The target was large ribosomal subunit protein bL12c: MSTKTNEILDILKSITLLEAAELVSQIEETFGVDASAPVGGGFMAAPGGAGTAAAEIVEEKTTFDVIIEDVASDKRVPVLKVVRNLTSLDLKEAKEAITSLPKVIQQGVSKDDAEASKKQLEDAGAKVKIS

The starting antibody Fv, with VH and VL each numbered sequentially, was: VH: DVQLQESGPSLVKPSQTLSLTCSVTGDSVEDNQWSWIRKFPGNRLEYMGYVNLDGNPFYNPSLKSRISITRDTSKNQYYLDLNSVTTEDTATYYCANGRLSYWGQGTLVTVSA VL: DIVLTQSPATLSVTPGNSVSLSCRASQSVGEMLHWYQQKSHESPRLLIKYATKLESGIPSRFRGRGRGTRFRLSINSVETEDFGMYFCQQSSNRLLTFGGGTKLEIK

A model of the two together, with the target as the first chain:
Amino acid sequence: MSTKTNEILDILKSITLLEAAELVSQIEETFGVDASAPVGGGFMAAPGGAGTAAAEIVEEKTTFDVIIEDVASDKRVPVLKVVRNLTSLDLKEAKEAITSLPKVIQQGVSKDDAEASKKQLEDAGAKVKIS
Amino acid sequence: DVQLQESGPSLVKPSQTLSLTCSVTGDSVEDNQWSWIRKFPGNRLEYMGYVNLDGNPFYNPSLKSRISITRDTSKNQYYLDLNSVTTEDTATYYCANGRLSYWGQGTLVTVSA
Amino acid sequence: DIVLTQSPATLSVTPGNSVSLSCRASQSVGEMLHWYQQKSHESPRLLIKYATKLESGIPSRFRGRGRGTRFRLSINSVETEDFGMYFCQQSSNRLLTFGGGTKLEIK
């Protein structure tokens, strides 16, 4: 166990439960991981690419994200209207979304809803990906 | 300054249609997305759906066979119709804007024989 | 549906102390999570929008944190007017959902 590991353990012994909860939240935010998940992120020797990528080999996907990848400059107004119709964004927020592409505009929707949103956005002139 | 106010009956019999009106001031109903939300006894909130800027609705799938959300731009109002109500539809009903930053005061609707 | 799980269900606190309320989403909602307060016989009041942004007119003792699936609402130095129900709500898709709420009550 490294000297740094021992120092971290000593600090952990002295913090309150509230401080520990905050630390877990900060770790999750900083590293982009879910600390409550049993998957050990690909830092263990076991996964060789397959482990981390294989952890994503799970059941059939039931929820989808709708991503606008590109909008031609002459199509921004019609795409903006569709974004406002598909989301709860106000005008300023919708404008910001379509100027910082690629942008996820819907998360966790059904396949049918994702395809319907994609069609509306594509009909308005956007390049759209469902993932 | 947007203001919303619900109106309609406070008592509805089972199997009937619950009909509510939201009157909007301080904004034009055609310029925003407008929502209905209800709060059941026991503090559970349920999003019911919206009418968008084009007048097209979205409905919570759990309600989709019973719900209609429409608007009247000349009266600056939008409406909730919920068909075939049961006692489980007893709730406080709220109208709100699309961002849910402005809410009406809420109206309690009781479904009872 | 995106399920939002709030904990604790009830939180008892002495005025002047600080509290933290938790909201967990069943899947990532990015930053599209909002916090509301509802006092008895009142409509919900938006406190925090987009996880961290204070709504106009809300006291700075309210603070939001989080992204993805884990979110917290902190109230620094709770005042007597802060007691009531607190709800999180997500807007990452068209079907908006709410958490089950946390009741903040006097200890």
């Amino acid at each position: 166990m490294s000297t740094k590991t021992n120092e971290i353990l000593d600090i952990l012994k002295s913090i309150t439960l509230l401080e520990a909860a905050e630390l877990v939240s900060q770790i999750e935010e900083t590293f982009g991981v879910d600390a409550s998940a049993p998957v050990g992120g690909g830092f263990m020797a076991a996964p060789g690419g397959a482990g981390t990528a294989a952890a994503e080999i799970v059941e059939e996907k039931t929820t989808f994200d709708v991503i606008i990848e590109d909008v031609a400059s002459d199509k921004r107004v019609p795409v903006l209207k569709v974004v406002r119709n598909l989301t709860s964004l106000d005008l300023k927020e919708a404008k910001e979304a379509i100027t910082s592409l690629p942008k996820v505009i819907q998360q966790g929707v059904s396949k049918d809803d994702a395809e319907a949103s994609k069609k509306q956005l594509e009909d308005a002139g956007a390049k759209v990906k469902i993932s | 300054d947007v203001q919303l106010q619900e109106s309609g009956p406070s008592l509805v019999k089972p199997s009937q249609t619950l009909s509510l009106t939201c009157s909007v001031t301080g904004d034009s109903v055609e310029d925003n997305q407008w929502s209905w939300i209800r709060k059941f006894p026991g503090n559970r909130l349920e999003y019911m759906g919206y009418v968008n800027l084009d007048g097209n609705p979205f409905y919570n799938p759990s309600l989709k066979s019973r719900i209609s959300i429409t608007r009247d731009t000349s009266k600056n109002q939008y409406y909730l119709d919920l068909n075939s109500v049961t006692t489980e539809d007893t709730a406080t009903y709220y109208c709100a804007n699309g961002r849910l930053s402005y809410w009406g005061q809420g109206t309690l609707v009781t479904v009872s024989a | 549906d995106i399920v939002l799980t709030q904990s604790p269900a009830t939180l008892s606190v002495t005025p002047g102390n600080s509290v933290s309320l938790s909201c967990r989403a069943s899947q990532s909602v990015g930053e599209m999570l909002h916090w509301y307060q509802q006092k008895s016989h009142e409509s919900p009041r938006l406190l925090i929008k987009y996880a961290t942004k204070l709504e106009s007119g809300i006291p700075s003792r309210f603070r939001g944190r989080g992204r993805g699936t884990r979110f917290r609402l902190s109230i620094n130095s709770v005042e007597t007017e802060d007691f009531g129900m607190y709800f999180c709500q997500q807007s990452s898709n068209r079907l908006l959902t709410f958490g089950g709420g946390t009741k903040l009550e006097i200890k």

All structures and all gains or losses in binding described here were computed predictions, and none was checked by experiment.

The first mutant combined VL M32I with VL N93P and was disfavored by the calculation. In the starting design, VL M32 in CDR-L1 had no lasting contact, and VL N93 in CDR-L3 only grazed the target strand at Q107, G108 and V109. The mutant could not be placed reliably on the target. Proline may have distorted CDR-L3, but its effect could not be separated from that of the isoleucine. The starting design remained the parent sequence.

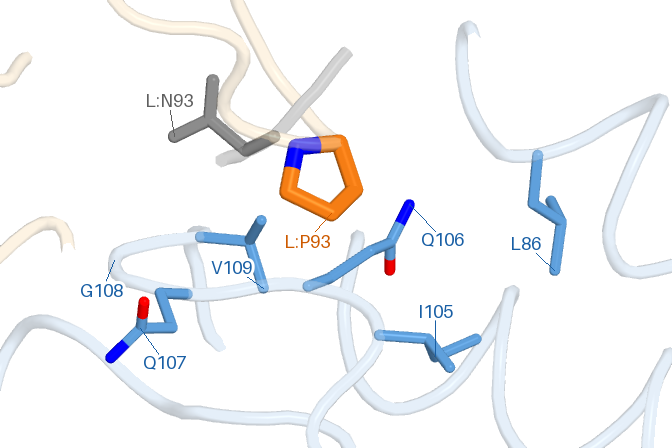
VL N93P laid onto the earlier pose, with the old side chain gray, the new one orange, and target L86 and I105 through V109 blue. Here and below, any dashes link polar atoms that lie close in one sampled model; only those that persist from model to model count as bonds in the text.

VH G98H, in CDR-H3, was far superior by the score and became the parent sequence. Glycine had scarcely reached S88 in the target loop, whereas histidine packed against it. Elsewhere, VH Q33 gained a hydrogen bond to the backbone of target R84, and VH L53 came to rest on target K81. The ring probably filled an empty space beside the loop and helped seat VH against the adjoining helix.

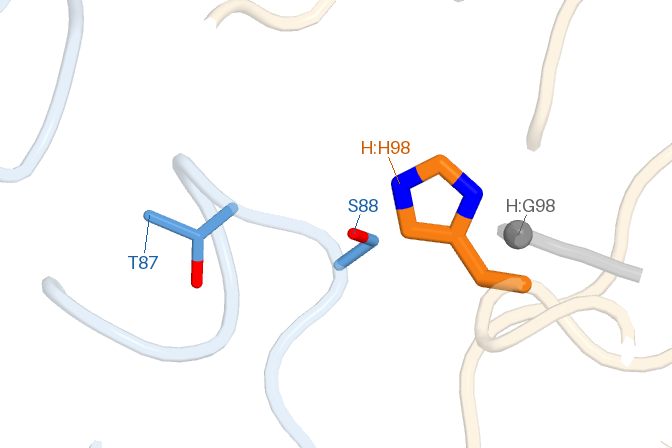
VH G98H with target T87 and S88.

The calculation strongly disfavored the pairing of VH Q33R and VL N93S. In the parent sequence, VH Q33 in CDR-H1 hydrogen-bonded to the backbone of target R84 and T87, while VL N93 bonded to the backbone of target Q107 and lay against target V109. No dependable pose emerged for the mutant. A long, positive arginine may have been a poor neighbor for target R84, although the VL change could also have been responsible. Neither change was kept.

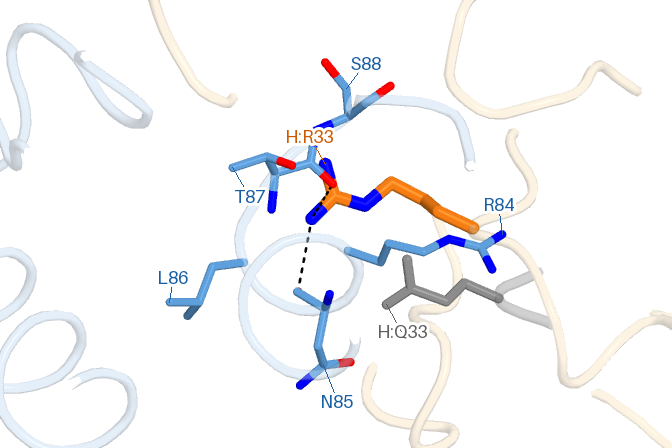
VH Q33R with target residues R84 through S88.

VL S91V, in CDR-L3, was far inferior by the score and was dropped. Serine and valine both made only glancing contact with target S88. Farther away, VH R99 gained packing and a salt bridge with target D90, while VL Y50 lost its hydrogen bond and packing with target E93. This trade did not clearly explain so large a setback. One possibility was that a wholly nonpolar side chain sat badly beside the polar loop.

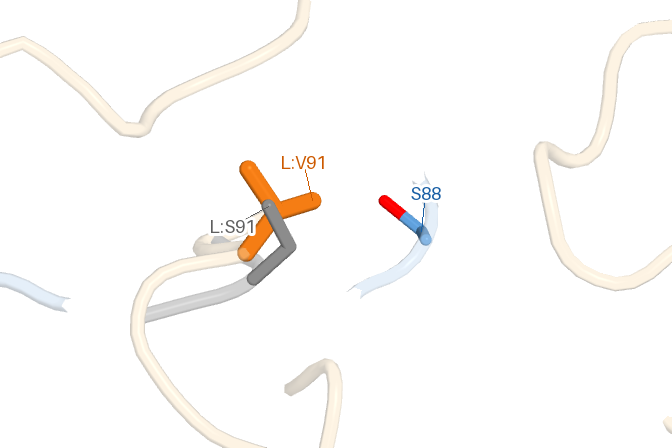
VL S91V beside target S88, with the old binder laid onto the new pose.

A mutant carrying VH Q33P and VH N56I was favored by the calculation, and both changes entered the parent sequence. Proline gave up the glutamine's hydrogen bonds to the backbone of target R84 and T87 and merely brushed R84. VH position 56, in CDR-H2, had no consistent contact before or after. The gains lay elsewhere: VH L53 packed against target N85, and VL M32 against target V104 and Q107. Proline may have held CDR-H1 in a shape that improved the overall fit, but neither change was tested alone.

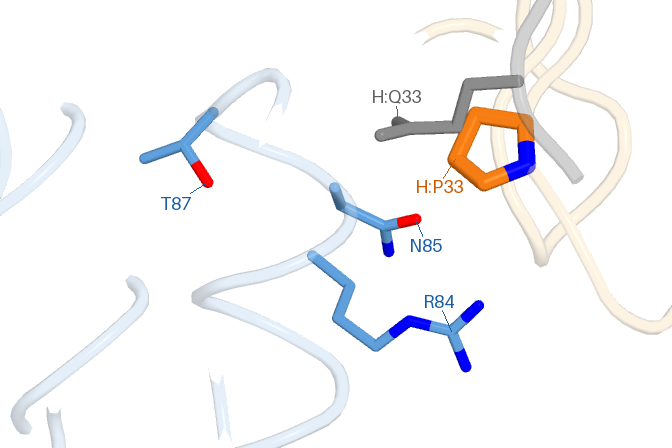
VH Q33P with target R84, N85 and T87.

VL Q27L together with VL G30P, both in CDR-L1, left the score about level, so the parent sequence stood. Leucine lost the glutamine's hydrogen bond to the backbone of target G108 and only skimmed target T63 and G108, while proline pressed more closely on target Q107 than glycine had. The pose shifted. VL E31 formed a salt bridge with target K103 and VL N93 engaged target Q107 and V109, but VL M32 came away from target V104, I105 and Q106. The gains and losses appeared to cancel.

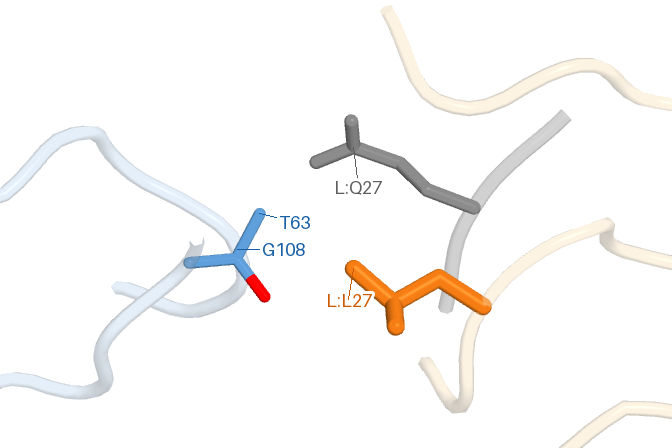
VL Q27L with target T63 and G108.

The calculation was essentially indifferent to VL V29I, which was not carried forward. Both side chains at this CDR-L1 position were only marginally in touch with target Q107, so the extra carbon added no packing of its own. VL M32 lost packing against target I105, Q106 and Q107 without an evident penalty, which suggested that those contacts contributed little.

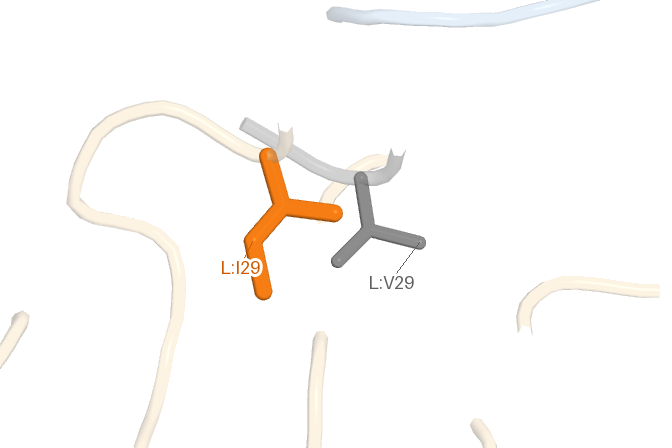
VL V29I, with no target residue near enough to be drawn.

VL S91T was superior by the score and joined the parent sequence. Threonine packed against target S88, which serine had hardly reached. In addition, the backbone of VH H98 gained a hydrogen bond to target S88, VH R99 formed a salt bridge with target D90, and VL S28 bonded to target Q107, although VL M32 lost packing on target Q106 and Q107. Threonine has nearly the shape of valine but retains the hydroxyl of serine. The opposite outcomes of the two branched residues therefore suggested that a little more bulk helped here only if the hydroxyl stayed.

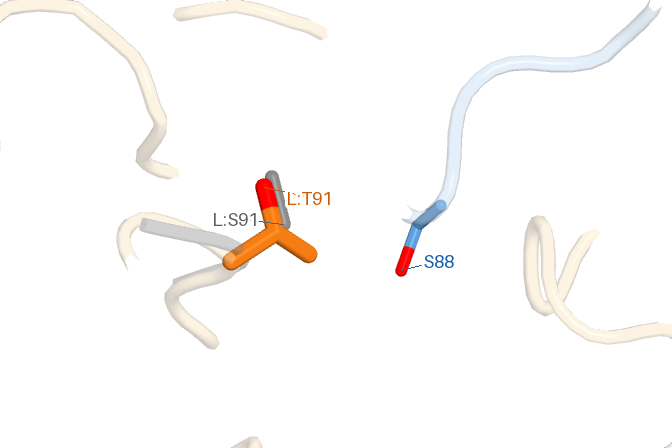
VL S91T beside target S88.

Combining VH H98K with VL M32E gave a mutant that the calculation heavily disfavored, and it was discarded. VH H98 had hydrogen-bonded to the backbone of target T87 and held target S88 through packing and its own backbone. Lysine reached the backbone of target N85 and T87 but let go of S88. In VL, glutamate made no stable contact where methionine had lain against target V104 and I105, nonpolar residues that offer little to a charge. The pose moved, and the losses included the salt bridge from VH R99 to target D90. Either change could have caused the decline.

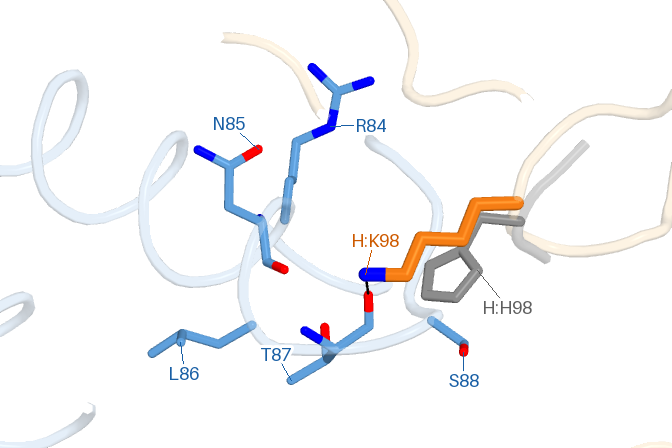
VH H98K with target residues R84 through S88.

By the score, VL S92A was roughly equivalent to the parent sequence, which stayed as it was. Alanine lost the hydrogen bond from the serine side chain to the backbone of target Q107, but preserved both the packing and the backbone-to-backbone hydrogen bond with that residue. The hydroxyl thus seemed dispensable as long as the CDR-L3 main chain stayed paired with the target strand.

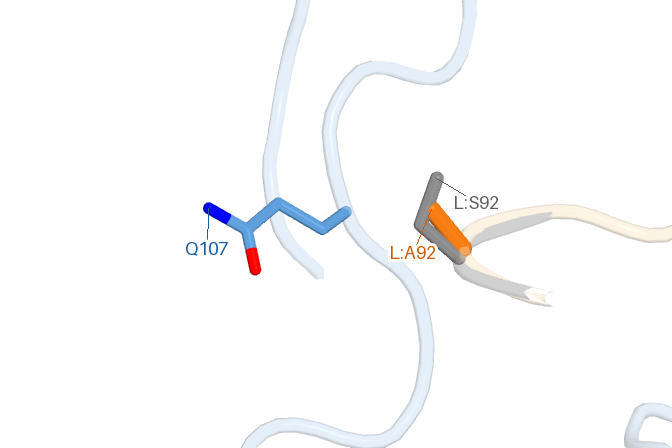
VL S92A beside target Q107.

VH H98S proved greatly inferior by the score and was not retained. The histidine had engaged target T87 and S88, whereas the serine mutant yielded no trustworthy pose from which to read contacts. Serine was probably too small to fill the space, as glycine had been. Together with the lysine mutant, this pointed to the shape of the ring, more than polarity alone, as the useful feature.

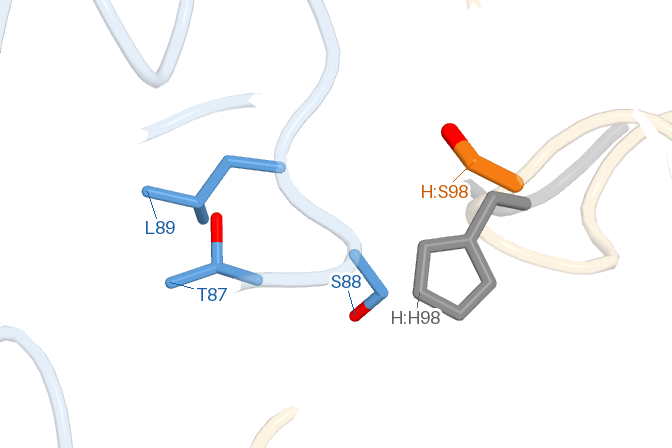
VH H98S with target T87, S88 and L89.

The double change VL S28N and VL S92H was strongly disfavored by the calculation, and both serines stayed. Asparagine lost the hydrogen bond that VL S28 had made to target Q107. Histidine packed on target Q107 and G108 and still bonded to the Q107 backbone, but the pairing between the two main chains was gone. VH contacts with target N85, S88 and D90 were also lost. The larger side chain may have pushed CDR-L3 out of position, though the asparagine could have shared the blame.

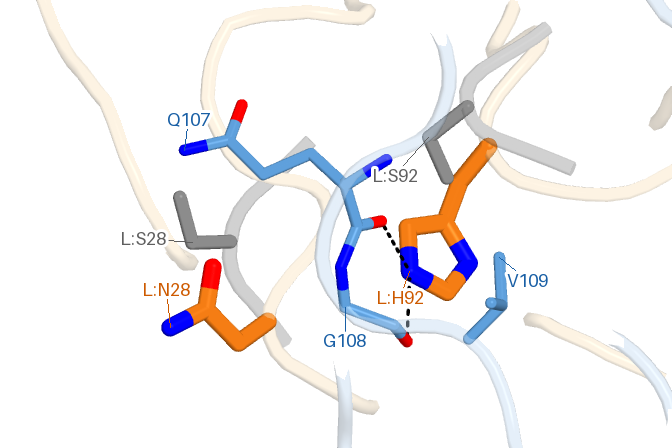
VL S92H and VL S28N with target Q107, G108 and V109.

With VH Y50K, in CDR-H2, the mutant was far inferior to the parent sequence by the score and was set aside. Lysine hydrogen-bonded to the backbone of target N85, as tyrosine had. However, VH D54 lost its salt bridge with target K81 and its hydrogen bond to target N85, and the VH H98 backbone lost its bond to target S88. New hydrogen bonds from VH H98 and VL Y50 did not compensate. An added positive charge probably suited this helix poorly, since the target already presented K81 and R84 there.

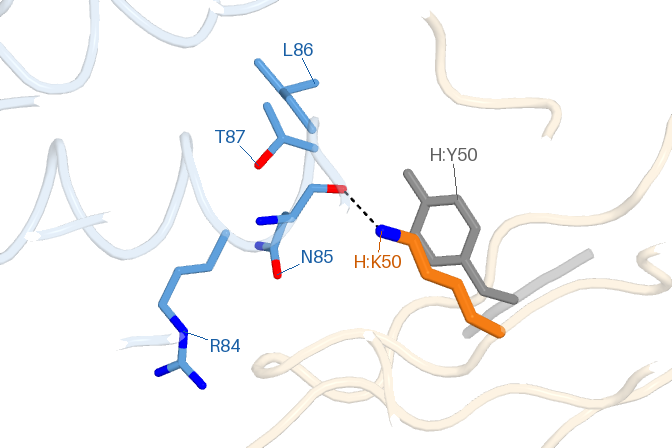
VH Y50K with target R84, N85, L86 and T87.

The calculation disfavored VH D54H by a wide margin, leaving the parent sequence unchanged. The aspartate in CDR-H2 had formed a salt bridge with target K81 and a hydrogen bond with target N85, one helical turn apart. With histidine, the Fv found no well-defined position on the target. A bulkier, mostly neutral ring presumably could not replace a carboxylate that served both residues at once.

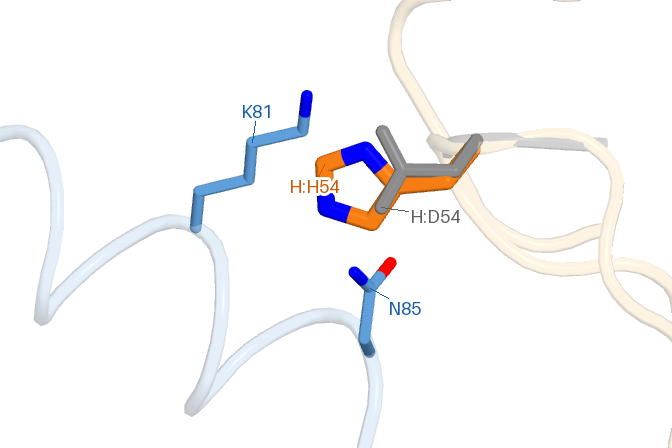
VH D54H laid onto the earlier pose, with target K81 and N85.

VH R99H paired with VL S92Q was markedly inferior by the score, and neither change was adopted. The CDR-H3 arginine had packed and formed salt bridges with target D90 and E93. Histidine instead lay against target S88, L89 and D90 and bonded to the loop backbone, without either salt bridge. Glutamine at VL 92 stayed in contact with target Q107 but lost the main-chain pairing, as histidine had at that position. The missing charge, the missing backbone bond or both could have accounted for the result.

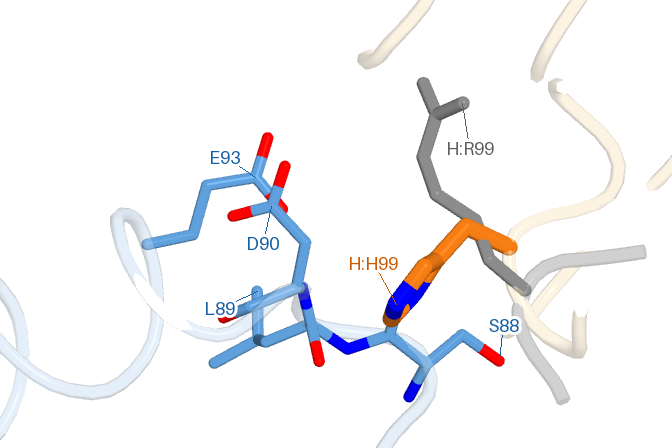
VH R99H with target S88, L89, D90 and E93.

The best design carried VH Q33P, VH N56I, VH G98H and VL S91T, and was far superior to the starting design by the score: VH: DVQLQESGPSLVKPSQTLSLTCSVTGDSVEDNPWSWIRKFPGNRLEYMGYVNLDGIPFYNPSLKSRISITRDTSKNQYYLDLNSVTTEDTATYYCANHRLSYWGQGTLVTVSA VL: DIVLTQSPATLSVTPGNSVSLSCRASQSVGEMLHWYQQKSHESPRLLIKYATKLESGIPSRFRGRGRGTRFRLSINSVETEDFGMYFCQQTSNRLLTFGGGTKLEIK

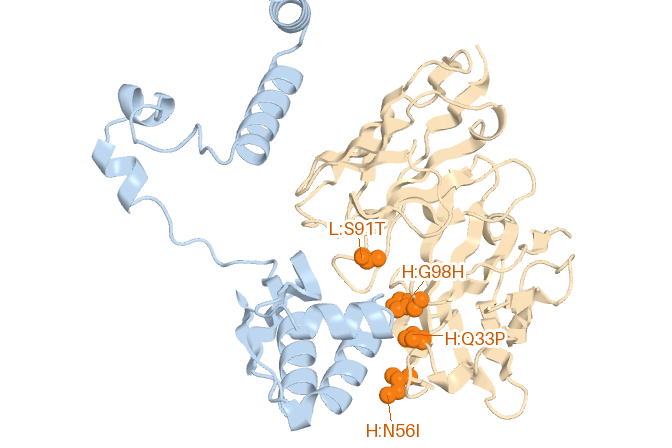
The whole final complex, with the target pale blue, the binder pale orange and the side chains that differ from the start shown as orange spheres.

Overall, the predictions favored a binder that held the target's helix, loop and strand together. At the helix, they favored an acidic VH D54 facing target K81 and N85, and tyrosine over lysine at VH 50, with the nonpolar VH L53 lying across target K81, R84 and N85. At the loop, the clearest gains came from enclosing target S88 with a histidine ring at VH 98 and a small, hydroxyl-bearing threonine at VL 91, while the positive VH R99 paired with target D90 and nearby E93. At the strand, a small serine or alanine at VL 92 preserved the backbone pairing with target Q107, supported by VL S28 on that residue and VL M32 on target V104 and I105. VH P33 and I56 were favored as a pair.

The single changes to avoid, by these predictions, were serine at VH 98, valine at VL 91, lysine at VH 50 and histidine at VH 54. Less certainly, because they came in pairs, the calculation also argued against arginine at VH 33, lysine at VH 98, bulky residues at VL 92, and replacing VH R99, VL S28, VL M32 or VL N93. Extra nonpolar bulk at VL 27, 29 and 30 brought no predicted gain in binding.